A helix with exposed phenylalanine and leucine side chains, flanked by charged residues and lying beside a proline-containing loop, posed a mixed chemical problem: a binder had to cover the greasy surface while accommodating the polar groups around it. This site belonged to PRTRC system protein C from a Lentisphaeria bacterium, and the binder was a nanobody. All structures and outcomes here were computed rather than measured, with each mutation judged by how a predictive model rated the resulting interface.

The target sequence, possibly one domain of the protein, was: MEDSIMPENNGKTNEARPRKFVFNGMQLADPDPKMTPQKVAEFHSLLHAELTNVTIKGPTKTADGFDEYKFISQVGTFR

The starting nanobody was: EVQLVESGGGVVQPGGSLRLSCVASRILSSSTVMAWYRQTPGNQRDWLATIAGAGKTLYADSVKGRFTVSRDNAKNTVYLQMNSLRPEDTALYYCRDFTHDYWGQGTLVTVSS

The two are predicted to dock like this:
Amino acid sequence: MEDSIMPENNGKTNEARPRKFVFNGMQLADPDPKMTPQKVAEFHSLLHAELTNVTIKGPTKTADGFDEYKFISQVGTFR
Amino acid sequence: EVQLVESGGGVVQPGGSLRLSCVASRILSSSTVMAWYRQTPGNQRDWLATIAGAGKTLYADSVKGRFTVSRDNAKNTVYLQMNSLRPEDTALYYCRDFTHDYWGQGTLVTVSS
């Protein structure tokens, strides 16, 4: 039933699948496609301190062709 | 909108120093994240350094210890001090307002004897 989804990442001609970074339901911009997801989280922690200590889940392929990474803060909701 | 103008590029010998400037057309707020990138022909832009409005910085490993990013809010300016320059630092250097996703047009740095 997944006939409309084409897995194309066979390791032969794959390339930069576009990436999404999600934290608390918000999409965070990708600063540099060569940056590791850990470095992406560190970059965004300059403005969002809750990203200083994160667990990174993924990547998960989305139906529209993105590799999605989810950042899960290890710091509880504290305000 | 924001317009960014880079300057300070030029030709310098290996081991030399340059300071790049990026002047923004509007006041840089504490929530504005500014970054420097560079690009060589045929390659993607590479991130180098970032400075947040509170002054926190982050550097790519390739330039840590040699490059320093700073900002002068009174002048709406961000600087990149580049020391111990190497031929591989030759590139077009871009300033980016990451918060609003604006780019400057770049300033060329050539490190050559």

Residues were numbered sequentially along each chain, without an antibody numbering scheme. In the starting model, binder V33 in CDR1, T50 and L58 in CDR2, F98 in CDR3 and framework W47 surrounded target F43, while binder T50 and A52 covered target L46. The framework also met the target's loop, through hydrogen bonds from binder Y37 and the W47 backbone and a salt bridge between binder D46 and target K34. This design was the first reference, meaning the best design so far, from which each variant was made and against which it was judged.

The variant S31->Y/F98->Y was predicted to be very harmful. Binder F98 had nestled among target A29, P31, F43 and H44, whereas binder S31 only grazed target L47. The variant could not be placed reliably on the target. A hydroxyl added to an enclosed ring may have lacked a partner, but the two mutations could not be separated.

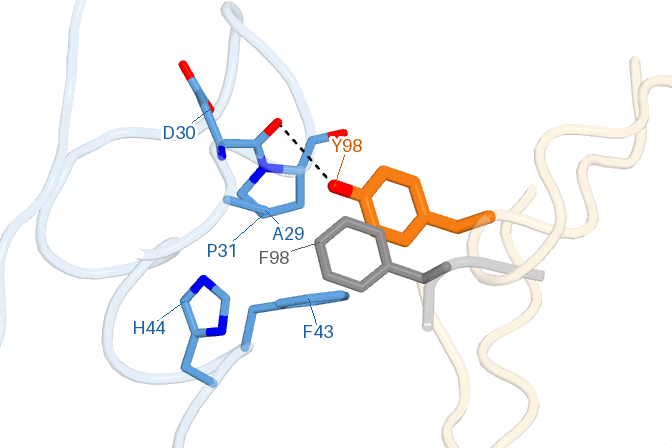
Binder F98->Y is shown with target A29, P31, F43 and H44, with the old side chain in gray, the new one in orange and target residues in blue. Here and below, any dashes link polar atoms that lie close in one sampled model; the discussion ignores those that don't recur across predictions.

T57->S/L58->F was expected to reduce affinity sharply. In the reference, binder L58 lay across target K39, E42 and F43, and its neighbour T57 hardly reached target L46. No dependable complex emerged afterwards. A rigid ring may have fitted the helix less well than leucine, or losing threonine's branch may have loosened CDR2.

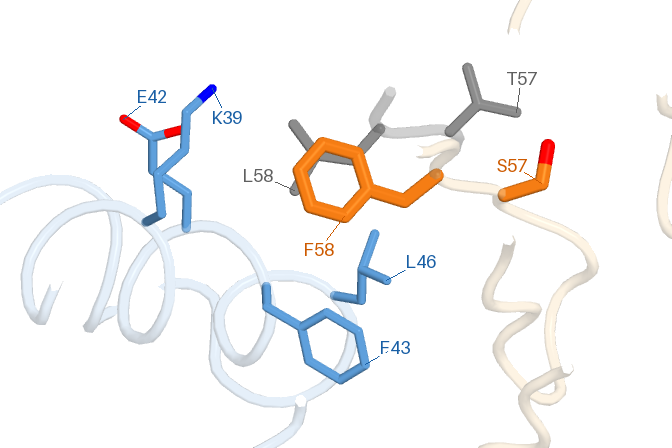
Binder T57->S/L58->F is shown beside target K39, E42, F43 and L46.

Introducing two tyrosines with S31->Y/L58->Y was predicted to do considerable harm. Large rings replaced both a serine at the fringe, near target L47, and the leucine resting on target K39, E42 and F43. The binding mode became uncertain, so crowding along the helix was only a possible explanation.

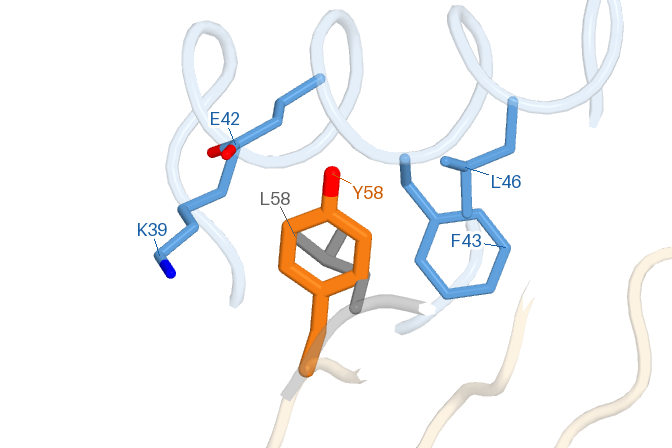
Binder L58->Y appears with target K39, E42, F43 and L46.

A large loss of affinity was expected from R96->M/F98->T. Binder R96 had made only glancing contact with target P31, but F98 had spanned the target's loop and helix, a distance that small, polar threonine would struggle to cover. The model found no convincing arrangement, and removing the arginine's charge may also have mattered.

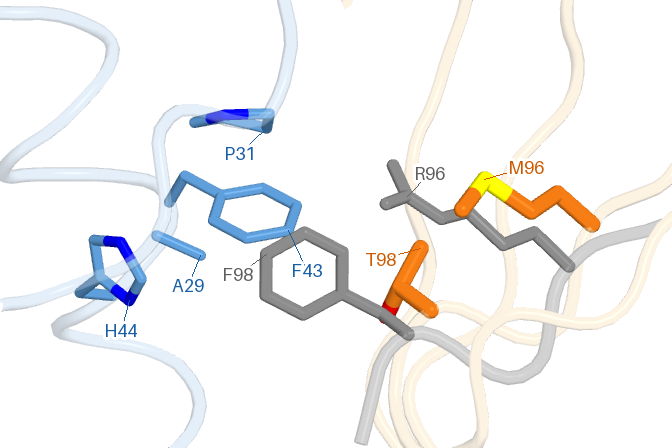
Binder R96->M/F98->T is drawn with target A29, P31, F43 and H44.

V33->Y/A52->D was predicted to be strongly harmful. Binder V33 had rested on target F43 and L47, and binder A52 on target L46, all nonpolar contacts. With no trustworthy placement for the variant, the cause remained an inference: tyrosine may have been too bulky, and aspartate would have paid to shed water beside a leucine.

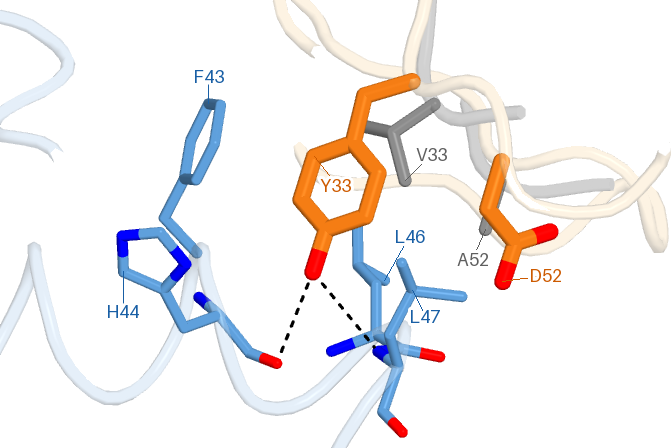
Target F43, H44, L46 and L47 are shown around binder V33->Y/A52->D.

V33->L/G53->R was predicted to be helpful, and both mutations were carried forward in a new reference. Binder L33 kept valine's contacts with target F43 and L47 and also reached target L46. Binder position 53 had no consistent contact as either glycine or arginine. Fuller coverage of the hydrophobic patch by a slightly longer aliphatic chain was a plausible reason, although neither mutation was tested alone.

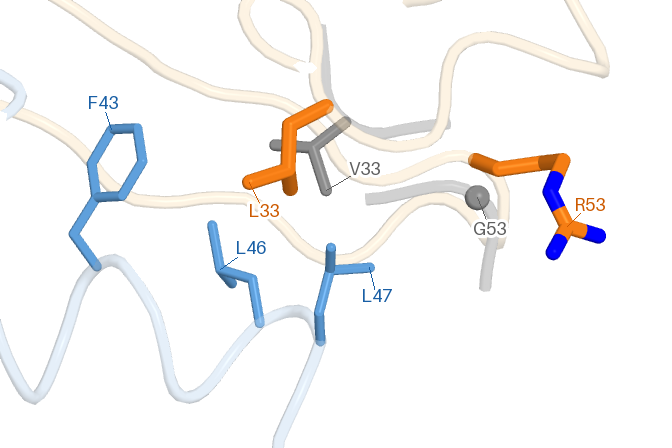
Binder V33->L/G53->R is shown with target F43, L46 and L47.

With L33->E/Y59->R, affinity was expected to fall steeply. Binder E33 still lay against target L47 but gave up F43 and L46. Binder Y59 had used its backbone to hydrogen-bond to target K39, whereas R59 scarcely met that residue. A carboxylate probably suited the greasy patch poorly, and the arginine may have been unwelcome near a lysine.

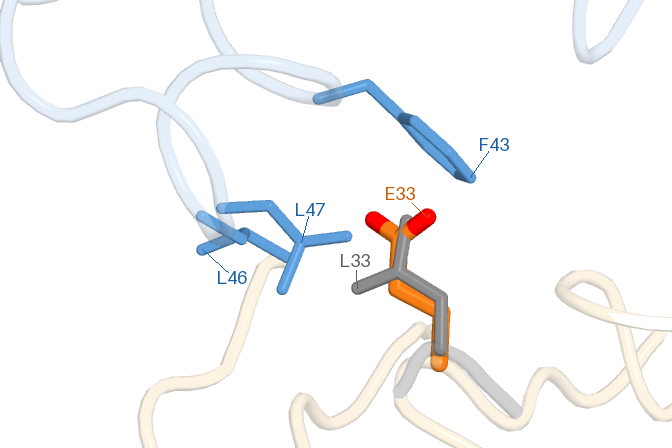
Binder L33->E appears beside target F43, L46 and L47.

The pair L33->V/L58->Q was predicted to be very harmful. It restored the shorter valine where binder L33 had covered target F43, L46 and L47, and put an amide where binder L58 had leaned on target E42 and F43. The complex could no longer be modelled with confidence, perhaps because nonpolar cover was thinned in two places at once.

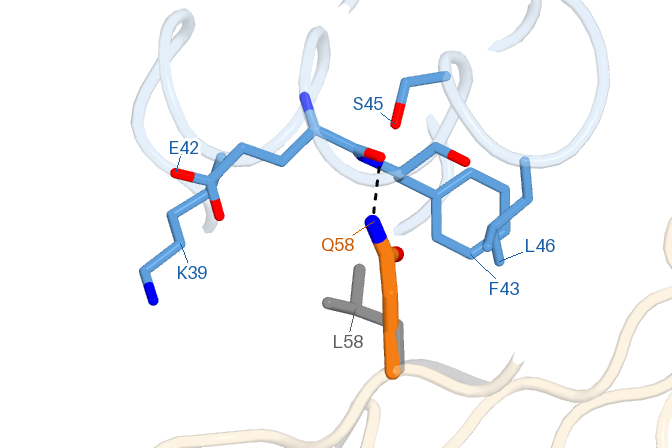
Binder L58->Q is drawn with target K39, E42, F43, S45 and L46.

A52->G/F98->L was expected to reduce affinity greatly. Binder L98 retained target P31 and F43 but lost the ring's contacts with A29 and H44, while binder position 52 brushed target L46 both before and after. Elsewhere, binder R53 gained a backbone-to-backbone hydrogen bond with target L46 and contact with L47, and binder R96 bonded to the backbone of target P31. These gains apparently could not make up for the smaller side chains.

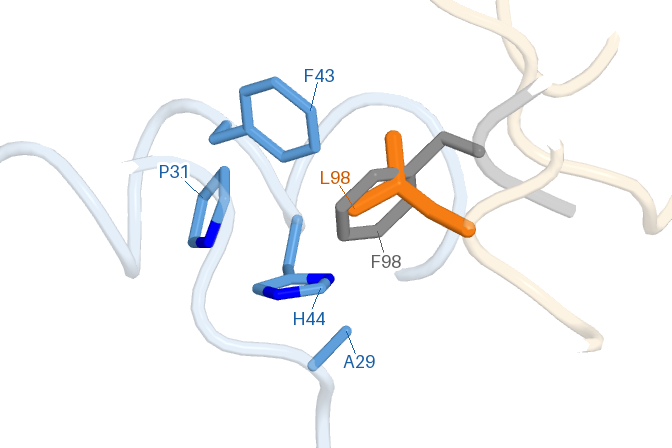
Binder F98->L is shown among target A29, P31, F43 and H44.

Exchanging ring and branched chain through L58->F/F98->L was predicted to be severely harmful. Both binder residues had touched target F43, with L58 also on target E42 and F98 also on target A29, P31 and H44. No reliable binding mode remained. Since the overall composition was unchanged, the result suggested that the shape at each position mattered beyond hydrophobicity alone.

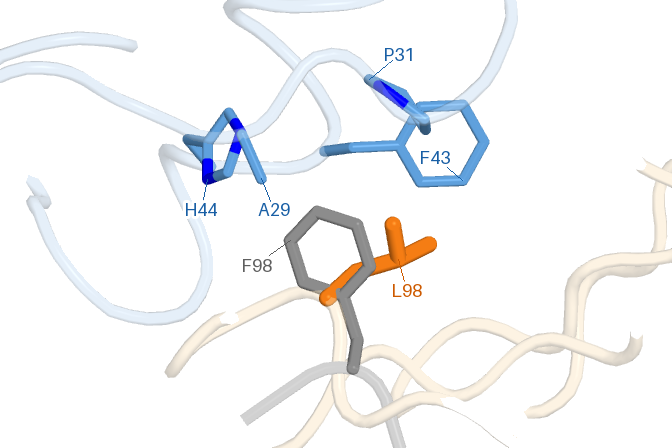
Target A29, P31, F43 and H44 are drawn around binder F98->L.

G55->D/K56->R was expected to enhance affinity, and this variant became the reference, keeping L33 and R53 as well. Binder K56 had lain against target L46; R56 preserved that contact and added a hydrogen bond to the backbone of target S45. Binder position 55 made no lasting contact in either form. Arginine offers both a nonpolar stem and several hydrogen-bond donors, which may have suited this part of the helix, though an indirect contribution from D55 could not be excluded.

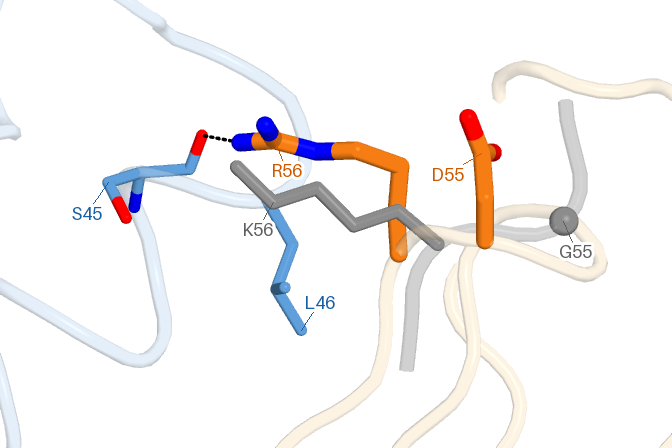
Binder G55->D/K56->R is shown with target S45 and L46.

L33->R/R96->K was predicted to do great harm. Binder R33 stayed on target F43 and L47 and formed a hydrogen bond to target H44, but left L46, and binder K96 lost the faint contact with target P31. Binder W47 also came away from target F43, and binder F98 from target A29 and H44. The new polar bond seemed to come at the expense of the surrounding packing.

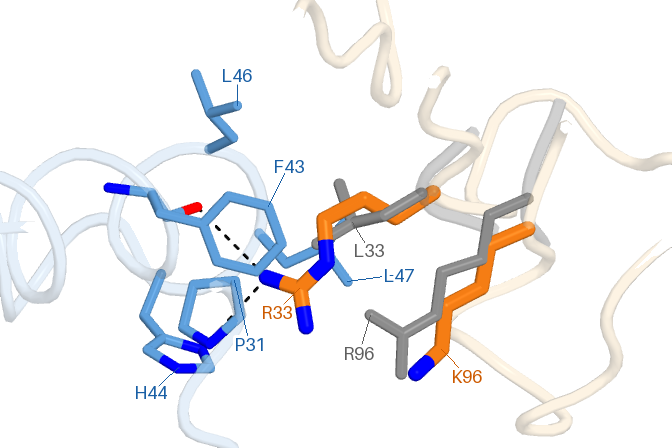
Binder L33->R/R96->K appears with target P31, F43, H44, L46 and L47.

For S31->W/L33->E, the expected reduction in affinity was large. Despite its size, binder W31 only skimmed target L47, as serine had. Binder E33 again held target L47 while losing F43 and L46. The same loss alongside two different partner mutations strengthened the inference that glutamate was a poor match for this patch.

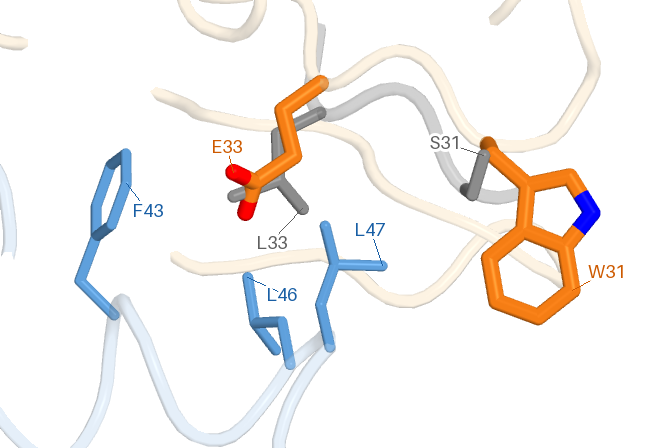
Binder S31->W/L33->E is drawn beside target F43, L46 and L47.

L33->F/Y59->E was predicted to be highly harmful. Binder F33 kept target F43, L46 and L47 and added H44. However, binder E59 lost the backbone hydrogen bond to target K39, and binder L58 also parted from that lysine. The larger ring may have shifted the nanobody, or tyrosine may have been needed to position that stretch of backbone; an opposite charge did not keep target K39 engaged.

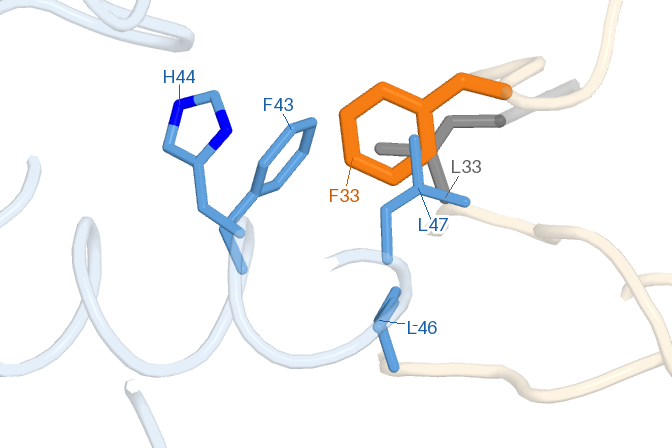
Binder L33->F is shown against target F43, H44, L46 and L47.

S31->E/L58->F was expected to reduce affinity. Binder E31 remained at the margin of target L47, while binder F58 kept leucine's contacts with target K39, E42 and F43 and extended to L46. At the same time, target K39 lost both its contact with binder W47 and its hydrogen bond to the binder Y59 backbone. The ring could thus be accommodated in this background, but apparently by unsettling its neighbours.

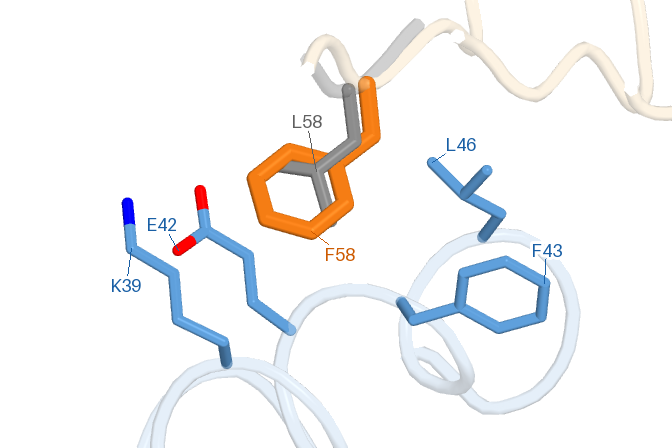
Binder L58->F appears alongside target K39, E42, F43 and L46.

The prediction for L33->F/T99->A was a strongly harmful one. Binder F33 again added target H44 to the contacts that leucine had made, and binder A99 lost only threonine's slight touch on target L47. These contacts did not explain so large a drop. Both variants carrying F33 fared badly, which hinted that the ring was oversized, without isolating it as the cause.

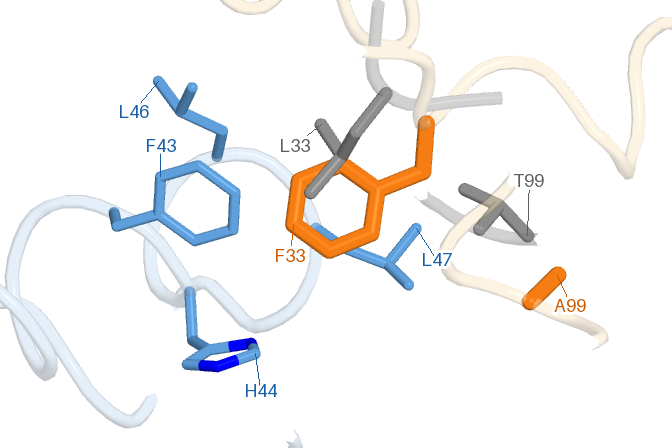
Binder L33->F/T99->A is shown with target F43, H44, L46 and L47.

T50->M/A52->M was expected to weaken binding substantially. Binder M50 met target F43 and L46 just as threonine had, and binder M52 reached target L47 in addition to L46. Binder L33, however, lost its contact with target L46. The long methionines probably competed for room that the smaller residues had shared with it.

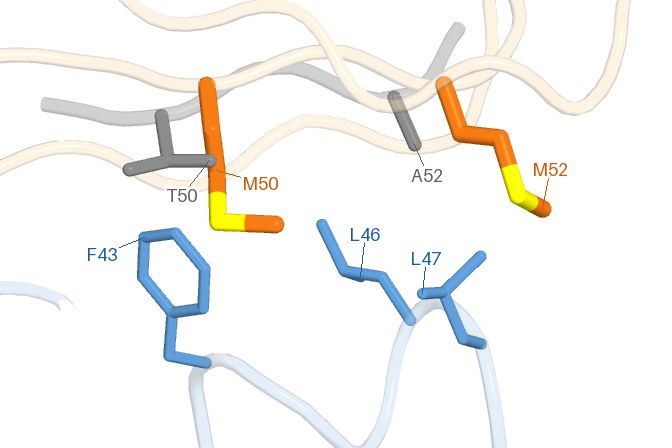
Target F43, L46 and L47 are drawn with binder T50->M/A52->M.

S31->N/T99->D was predicted to be harmful. Both binder positions made only marginal contact with target L47, before and after mutation, so the contacts offered no explanation.

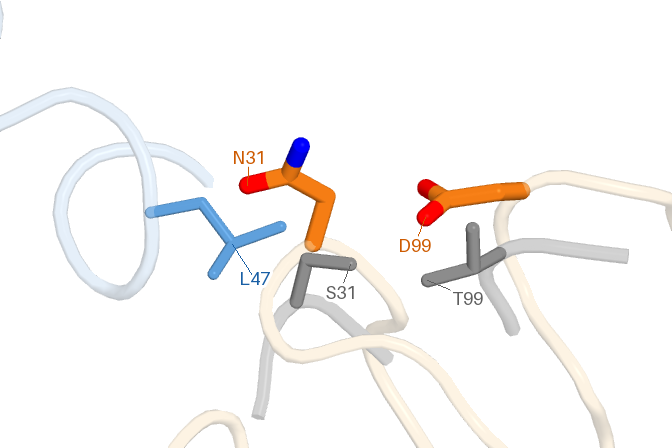
Binder S31->N/T99->D is shown near target L47.

The best design overall carried V33->L/G53->R/G55->D/K56->R. It was expected to have much higher affinity than the starting nanobody, although its modelled interface was only moderately confident.

Its sequence was: EVQLVESGGGVVQPGGSLRLSCVASRILSSSTLMAWYRQTPGNQRDWLATIARADRTLYADSVKGRFTVSRDNAKNTVYLQMNSLRPEDTALYYCRDFTHDYWGQGTLVTVSS

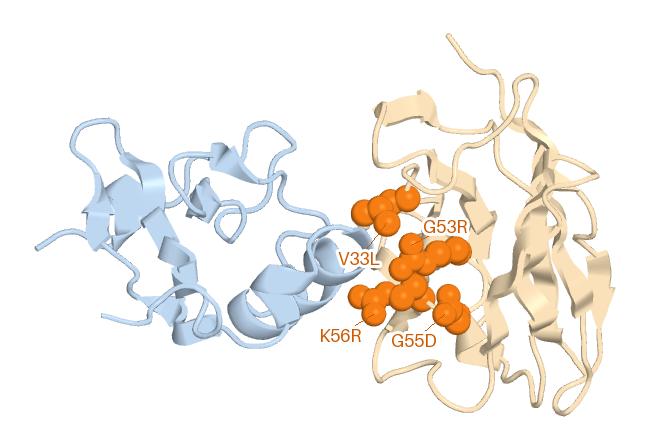
The whole final complex is shown with the target in pale blue, the binder in pale orange and the side chains that differ from the start as orange spheres.

Taken together, the predictions favored a closely fitted nonpolar surface over target F43, L46 and L47. On the binder, that meant a medium aliphatic side chain at position 33, preferably leucine, with phenylalanine at 98 to bridge the target's loop and helix, leucine at 58 along target K39, E42 and F43, and small residues such as T50 and A52 to leave room around target L46. At the rim, they favored binder R56 bonding to the backbone of target S45, and binder Y59 with its backbone bonded to target K39. Binder R53 and D55 accompanied the gains without steady contacts in the final model. Framework Y37, D46 and W47 held the target's loop but were never varied, including where binder D46 sat near the like charge of target D32.

The predictions disfavored variants with a charge or an aromatic ring at binder position 33, a ring or an amide at 58, a charge at 59, paired methionines at 50 and 52, or tyrosine, leucine or threonine at 98. No variant altering the peripheral binder positions 31, 96 or 99 was predicted to help. Because every mutation came with a partner, these preferences remained inferences, but extra contacts repeatedly failed to pay when existing ones around the target's helix were lost.